Student: The target is a putative outer membrane adhesin-like protein from Acaryochloris.

Target sequence: MPGLTVASTQSSDPSSIVIIDAAVDQYRYLLMSPLDGMAVHILNGQEDGIAQIVSLLKQHQRLSRLFLFCQGASSQLILGKTALSDTNLWMYADAIREWRHYFAQDAEILIHGCNLNTNRMGQALISWLGLLARVCVQVV

Starting minibinder: DEKKKFKRFAKDVKKEFKEEFKDFSKYFKKKGGKSKKEYEEFMKLFEDMWNDFEEMVKEFKKQ

The two are predicted to dock like this:
């Protein structure tokens, strides 16, 4: 069950990438981390982050993992100019469904830098992303 | 145009919820009900997402 099942796969293969939203403070911490072999992309804060992610995923296809660093409030995920929430996600659903084409079976999205998993509405948003993208989504 | 986009979203969600619930039911039957905690967690999550969906429909209709 994609999106509603916890994935526990850990892989260091080159089909993993990092995407960092421009609003993330101290994104240089990631440049100091051992991310060797993984492409790192930084979202433009002046544009819709959902659309930017689609464009970036197209470059990689059949990804096993996406490390997504983004700032979030308790019920919103900040991606570029977009503050994604359970009240507006329907506007982005078609775009998020396109993510499906670029993930391998049993792939996962690991969200870092936010606390969405600390409340019911944030957990629901994470689950909505998983449902739409057909990929396991976890907050780390 | 937004109304058409929302109707598509709602149609797809209803279909996907039905499919996810069906798949989960098959998965849980295979395990013979060994993980009651896992079942309860899924049902709680499923209900939360469905309630979110109903609120989206309600709010969209106010427009």

All structures and binding outcomes here are computed, with no experiment behind them.

The first round changes binder Met49 to Leu. Met49 rests against target Ser127, Trp128 and Leu131. Would the variant bind more weakly or more strongly?

Tutor: Probably neither. Leu49 keeps Ser127 and Trp128 and trades Leu131 for Ala124, apparently an even exchange between hydrophobic side chains. Met49 stays.

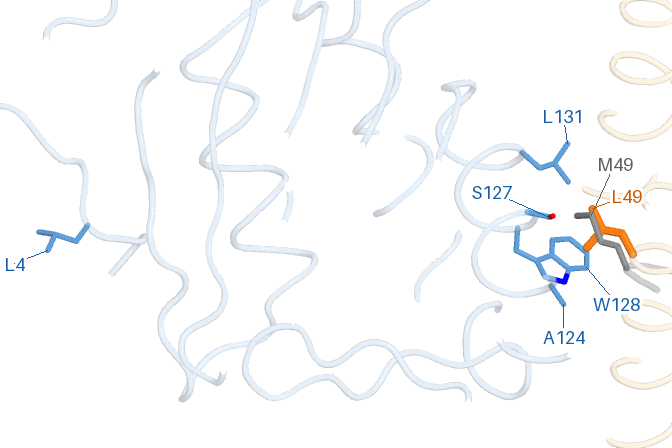
Met49 to Leu beside target Ala124, Ser127, Trp128 and Leu131, with the old side chain gray, the new orange and the target blue. Here and below, any dashes link polar atoms that lie close in one sampled model; the text goes by what most predictions agree on, which may be fewer bonds.

Student: What do Glu16 to Ile, Glu19 to Met, Glu20 to Thr and Phe24 to Lys do together? Glu16 forms salt bridges with target Arg97 and Arg100, Glu19 and Glu20 graze target Arg134 and Leu131 respectively, and Phe24 has no steady partner.

Tutor: They sharply weaken predicted binding, leaving no reliable pose. Losing the salt bridges may contribute, but no mutation is isolated.

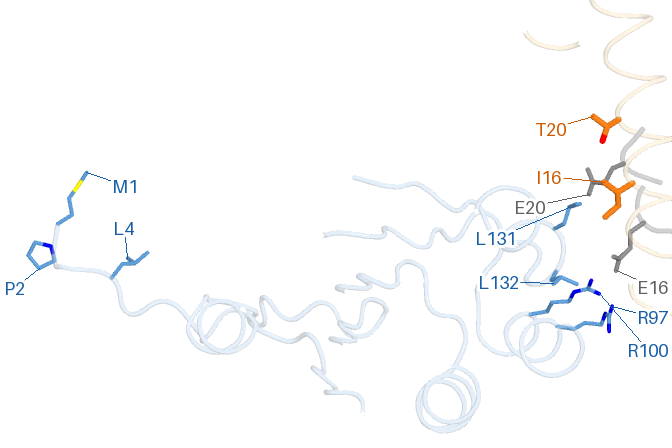
Glu16 to Ile and Glu20 to Thr near target Arg97, Arg100 and Leu131.

Student: Binder Phe42 makes no lasting target contact. How does predicted affinity change with Phe42 to Leu?

Tutor: It holds steady. Leucine also stays clear of the target, and Phe42 is kept.

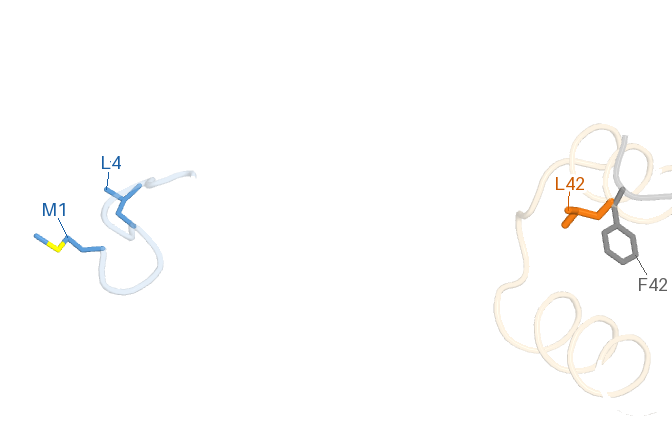
Phe42 to Leu with target Met1 and Leu4.

Student: Would Phe17 to Leu, Lys44 to Asp, Asp48 to Asn and Glu54 to Lys mature affinity? Phe17 lies against target Trp128 and Leu131, Asp48 brushes target Arg120, and the others lack steady contacts.

Tutor: Yes, in the predictions, and this becomes the running best. Leu17 keeps only Leu131. Asn48 leans on Arg120 and hydrogen-bonds to its backbone, Asp44 grazes it, and Lys54 has no partner. Better pairing with Arg120 may help, though the credit belongs to the group.

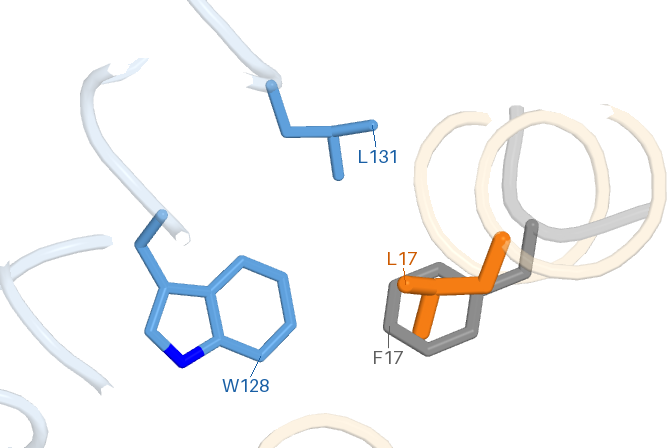
Phe17 to Leu beside target Trp128 and Leu131.

Student: Next come Glu2 to Leu, Asp12 to Gln, Met49 to Phe and Met56 to Val. On the target, Glu2 touches Trp90, Asp12 skims Arg97, Met49 covers Ser127, Trp128 and Leu131, and Met56 meets Asp86 and Trp128. Weaker or stronger?

Tutor: Much weaker, most likely, with no dependable pose. Replacing both flexible methionines with stiffer shapes may spoil the fit around Trp128. The set is dropped.

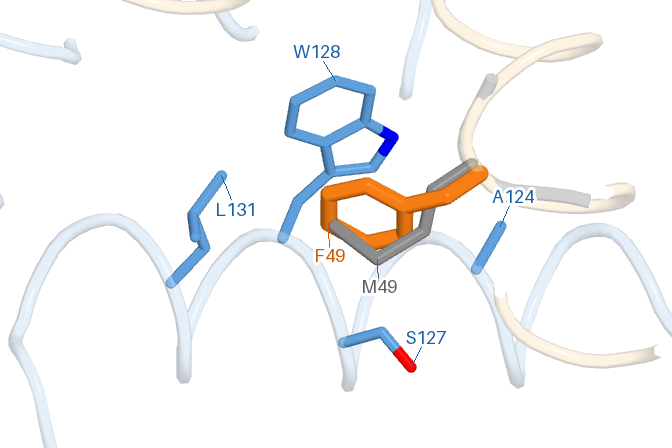
Met49 to Phe, overlaid on the earlier pose, near target Ser127, Trp128 and Leu131.

Student: Binder Phe53 packs against target Trp128. What does Phe53 to Leu do?

Tutor: It strengthens predicted binding and joins the running best. Leu53 still touches Trp128, and binder Leu17 now reaches it too. The smaller side chain plausibly lets both helices settle around the ring.

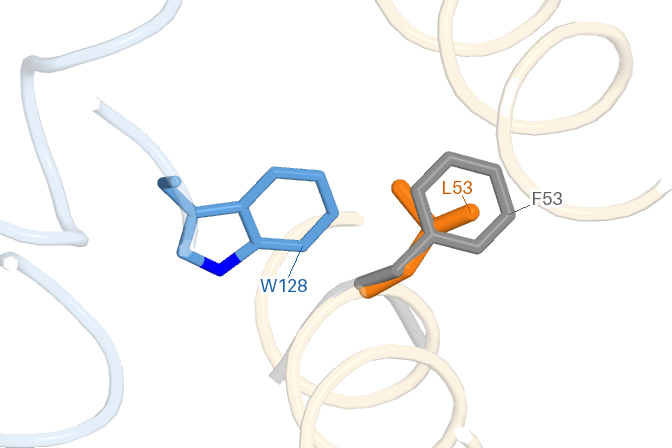
Phe53 to Leu against target Trp128.

Student: Describe the change in predicted affinity from Glu47 to Gln, at a binder position with no steady target contact.

Tutor: There is essentially none. Gln47 finds no partner either, so this charge seems unimportant. Glu47 stays.

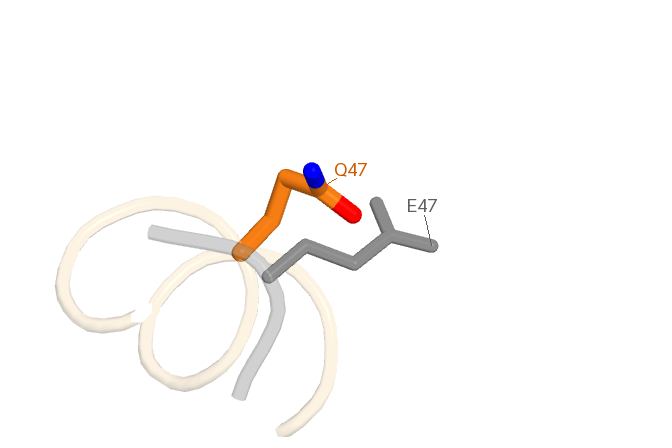
Glu47 to Gln, with no target residue close enough to draw.

Student: Would Met49 to Asn mature affinity? The methionine still covers target Ser127, Trp128 and Leu131.

Tutor: No, it severely erodes predicted affinity. Asn49 hydrogen-bonds to Ser127 but abandons the hydrophobic packing. Binder Leu17 also loses Trp128, and binder Asp44 loses a salt bridge to target Arg120. Since leucine is tolerated here, a polar bond appears a poor substitute for nonpolar cover.

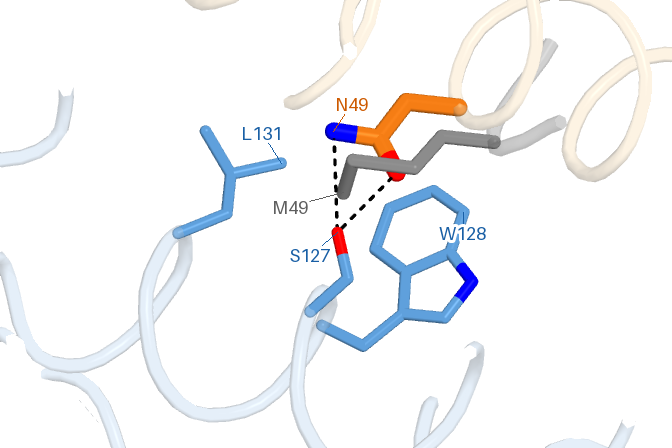
Met49 to Asn beside target Ser127, Trp128 and Leu131.

Student: Consider Glu2 to Phe, Lys5 to Arg, Phe9 to Gln and Glu16 to Ala. The first three touch target Trp90, with Lys5 also bonding to the backbone of target Met91 and Phe9 reaching Ala93. Glu16 meets target Arg97, Arg100 and Leu131. Would binding be weaker or stronger?

Tutor: Far weaker, most likely, and the binder cannot be placed with confidence. Removing both an aromatic contact and the salt bridges could explain it, but their shares are unknown.

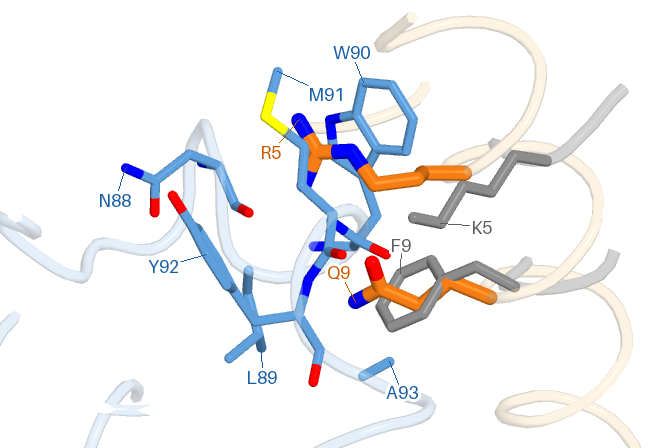
Phe9 to Gln and Lys5 to Arg, overlaid on the earlier pose, near target Trp90, Met91 and Ala93.

Student: Binder Asp52 hydrogen-bonds to target Trp128 and sits near the like charge of target Asp86. What does Asp52 to Gly do?

Tutor: It weakens predicted binding. Gly52 makes no steady contact, and binder Met56 loses Asp86. The repulsion goes, but so does the hydrogen bond, and glycine may loosen the helix. Asp52 remains.

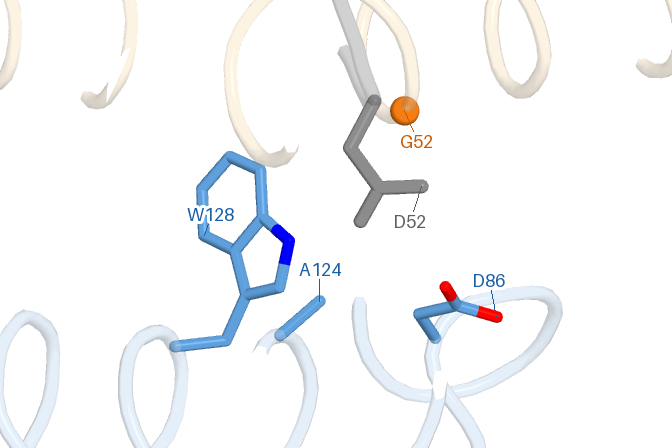
Asp52 to Gly near target Asp86 and Trp128.

Student: How does predicted affinity respond to Lys5 to Glu, Asp12 to Pro, Glu20 to Phe and Phe60 to Lys? Lys5 holds target Trp90 and Met91, Phe60 also touches Trp90, and Asp12 and Glu20 graze target Arg97 and Leu131 respectively.

Tutor: It falls steeply, with no trustworthy pose. Proline could disrupt the first helix while Trp90 loses packing partners, though neither effect is isolated.

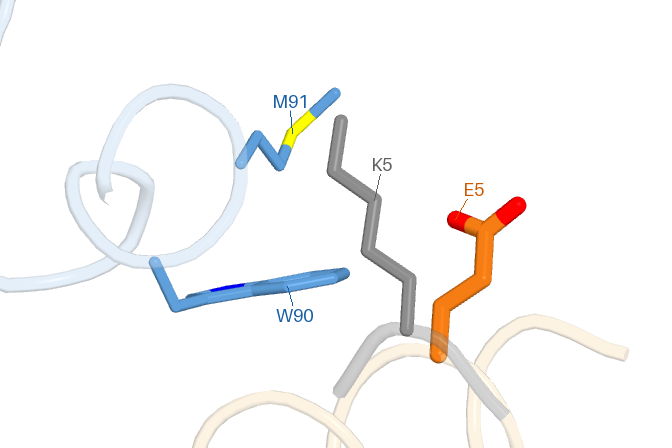
Lys5 to Glu beside target Trp90 and Met91.

Student: Would Asp52 to Ser mature affinity? The aspartate still bonds to target Trp128, close to target Asp86.

Tutor: Yes, predicted affinity improves, giving a new running best. Ser52 hydrogen-bonds to both and nestles against Trp128. Binder Asn48 gains a bond to target Arg120, though binder Arg8 loses its salt bridge to target Asp94. Unlike glycine, serine removes the charge while preserving hydrogen bonding, which probably explains the difference.

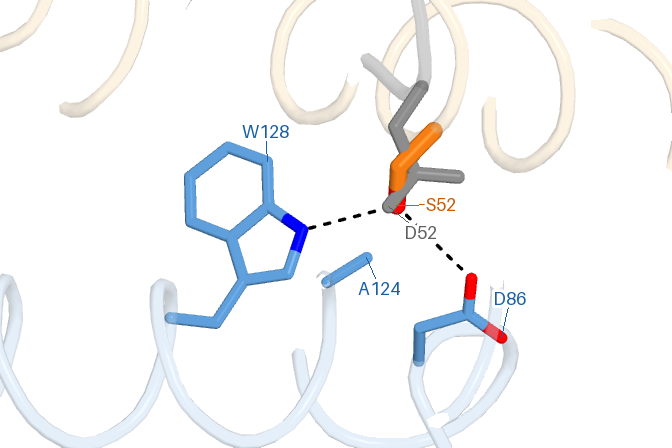
Asp52 to Ser with target Asp86 and Trp128.

Student: Binder Glu59 has no stable target contact. Would Glu59 to Leu bind more weakly or more strongly?

Tutor: Roughly equally, by prediction. Leu59 reaches target Thr87, but binder Met56 loses target Asp86 and Leu89, perhaps cancelling the gain. Glu59 stays.

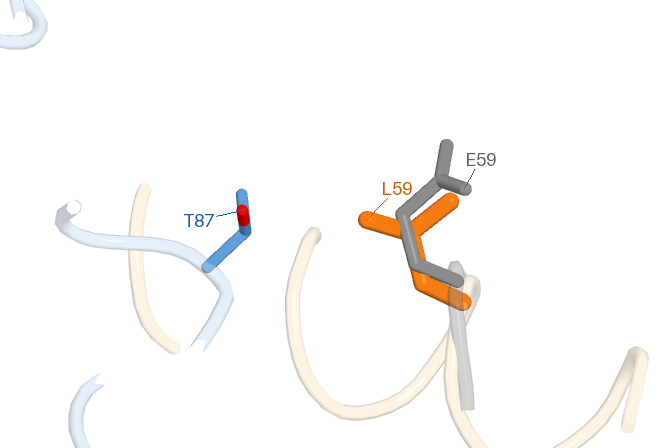
Glu59 to Leu beside target Thr87.

Student: What do Phe9 to Tyr, Leu17 to Phe, Leu53 to Ile and Phe60 to Tyr do? Phe9 contacts target Leu89, Trp90 and Ala93, both leucines touch target Trp128, and Phe60 touches Trp90.

Tutor: They greatly weaken predicted binding. The new residues keep those partners, except that Tyr9 loses Leu89. Binder Ser52 also loses its bond to target Asp86 and its packing against Trp128. Such modest shifts don't fully explain the drop, but even conservative swaps may add up to a poor fit.

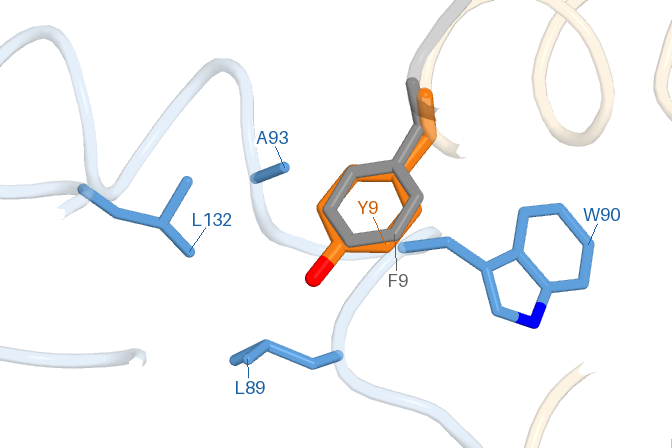
Phe9 to Tyr among target Leu89, Trp90 and Ala93.

Student: Binder Asp12 only brushes target Arg97. Describe the predicted effect of Asp12 to Glu.

Tutor: Predicted affinity stays level. The longer Glu12 forms a salt bridge with Arg97, and binder Arg8 regains target Asp94, but water may compete with these pairs. Asp12 is retained.

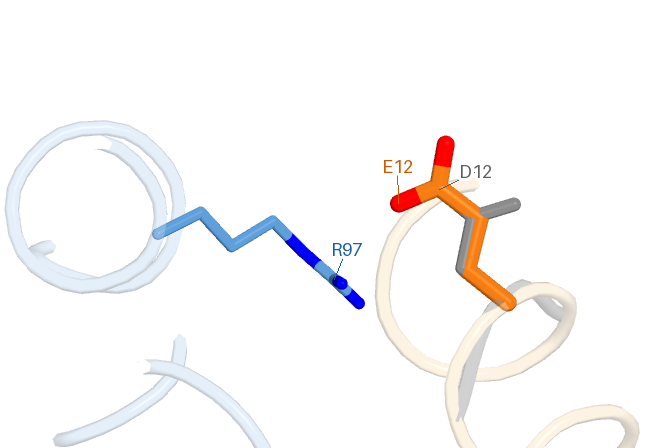
Asp12 to Glu beside target Arg97.

Student: Would Glu16 to Tyr mature affinity? Glu16 pairs with target Arg97 and lies against target Leu131.

Tutor: No, predicted affinity declines. Tyr16 keeps Leu131 but gives up the salt bridge, suggesting that this particular charge matters. Glu16 stays.

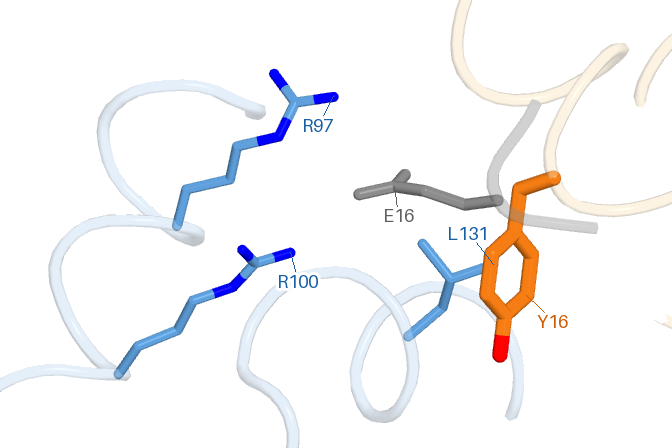
Glu16 to Tyr near target Arg97, Arg100 and Leu131.

Student: Take Lys5 to Ser, Phe6 to Ile, Met49 to Thr and Met56 to His. On the target, Lys5 holds Trp90 and Met91, Phe6 touches Trp90, Met49 covers Ser127, Trp128 and Leu131, and Met56 spans Asp86, Leu89 and Trp128. Weaker or stronger?

Tutor: Very much weaker, most likely, without a credible pose. Shorter or more polar side chains probably strip cover from both tryptophans at once.

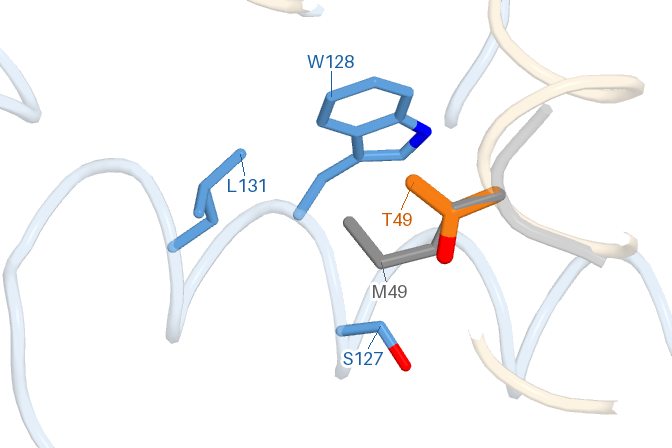
Met49 to Thr, overlaid on the earlier pose, near target Ser127, Trp128 and Leu131.

Student: What do Phe6 to Ile, Phe9 to Trp, Glu16 to Val and Ser52 to Val do? Both phenylalanines touch target Trp90, with Phe9 also on Leu89 and Ala93. Glu16 meets target Arg97 and Leu131, and Ser52 bonds to target Asp86 and Trp128.

Tutor: Predicted binding drops heavily, and no convincing pose emerges. Valine can supply neither the salt bridge nor the hydrogen bonds, and tryptophan may crowd position 9, but the causes can't be separated.

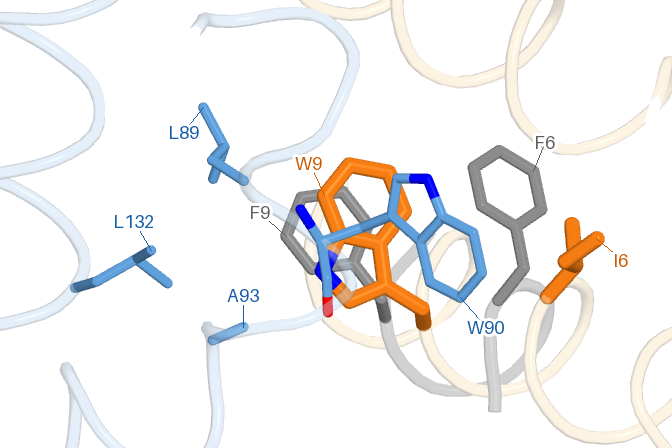
Phe9 to Trp and Phe6 to Ile, overlaid on the earlier pose, near target Leu89, Trp90 and Ala93.

Student: Which design comes out best overall?

Tutor: The one carrying Phe17 to Leu, Lys44 to Asp, Asp48 to Asn, Asp52 to Ser, Phe53 to Leu and Glu54 to Lys. Its interface is confidently modelled, and its predicted binding is far better than the starting design's.

Final sequence: DEKKKFKRFAKDVKKELKEEFKDFSKYFKKKGGKSKKEYEEFMDLFENMWNSLKEMVKEFKKQ

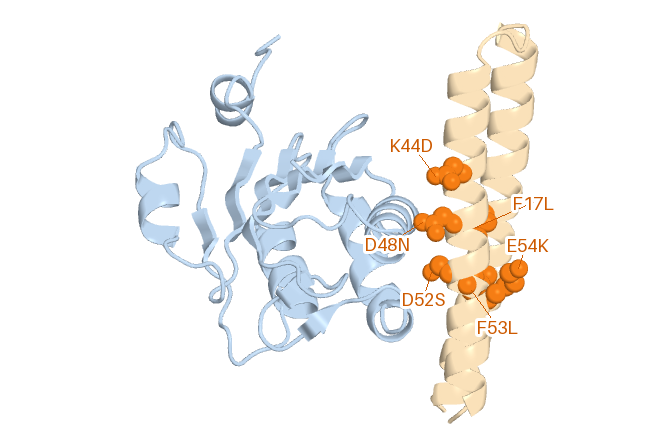
The final complex, with the target pale blue, the binder pale orange and the changed side chains as orange spheres.

Student: What does this target want from a binder?

Tutor: The predictions favor hydrophobic cover for two target tryptophans. Trp128 is surrounded by binder Val13, Leu17, Met49, Leu53 and Met56, with leucine preferred over phenylalanine at 53 and methionine or leucine suiting 49. Trp90 is met by binder Lys5, Phe6, Phe9 and Phe60, although these are only mutated in groups, so their individual needs are less certain.

Around that core, the predictions favor a small, neutral hydrogen-bonding residue at binder position 52, between target Asp86 and Trp128, and glutamate at 16, facing target Arg97. Binder Asp44 and Asn48 engage target Arg120, though their separate value is untested.

They disfavor polar asparagine at 49, glycine at 52, loss of the charge at 16, and reshaping several contacts around the tryptophans together. Extra contacts from positions 12 and 59 bring no predicted gain.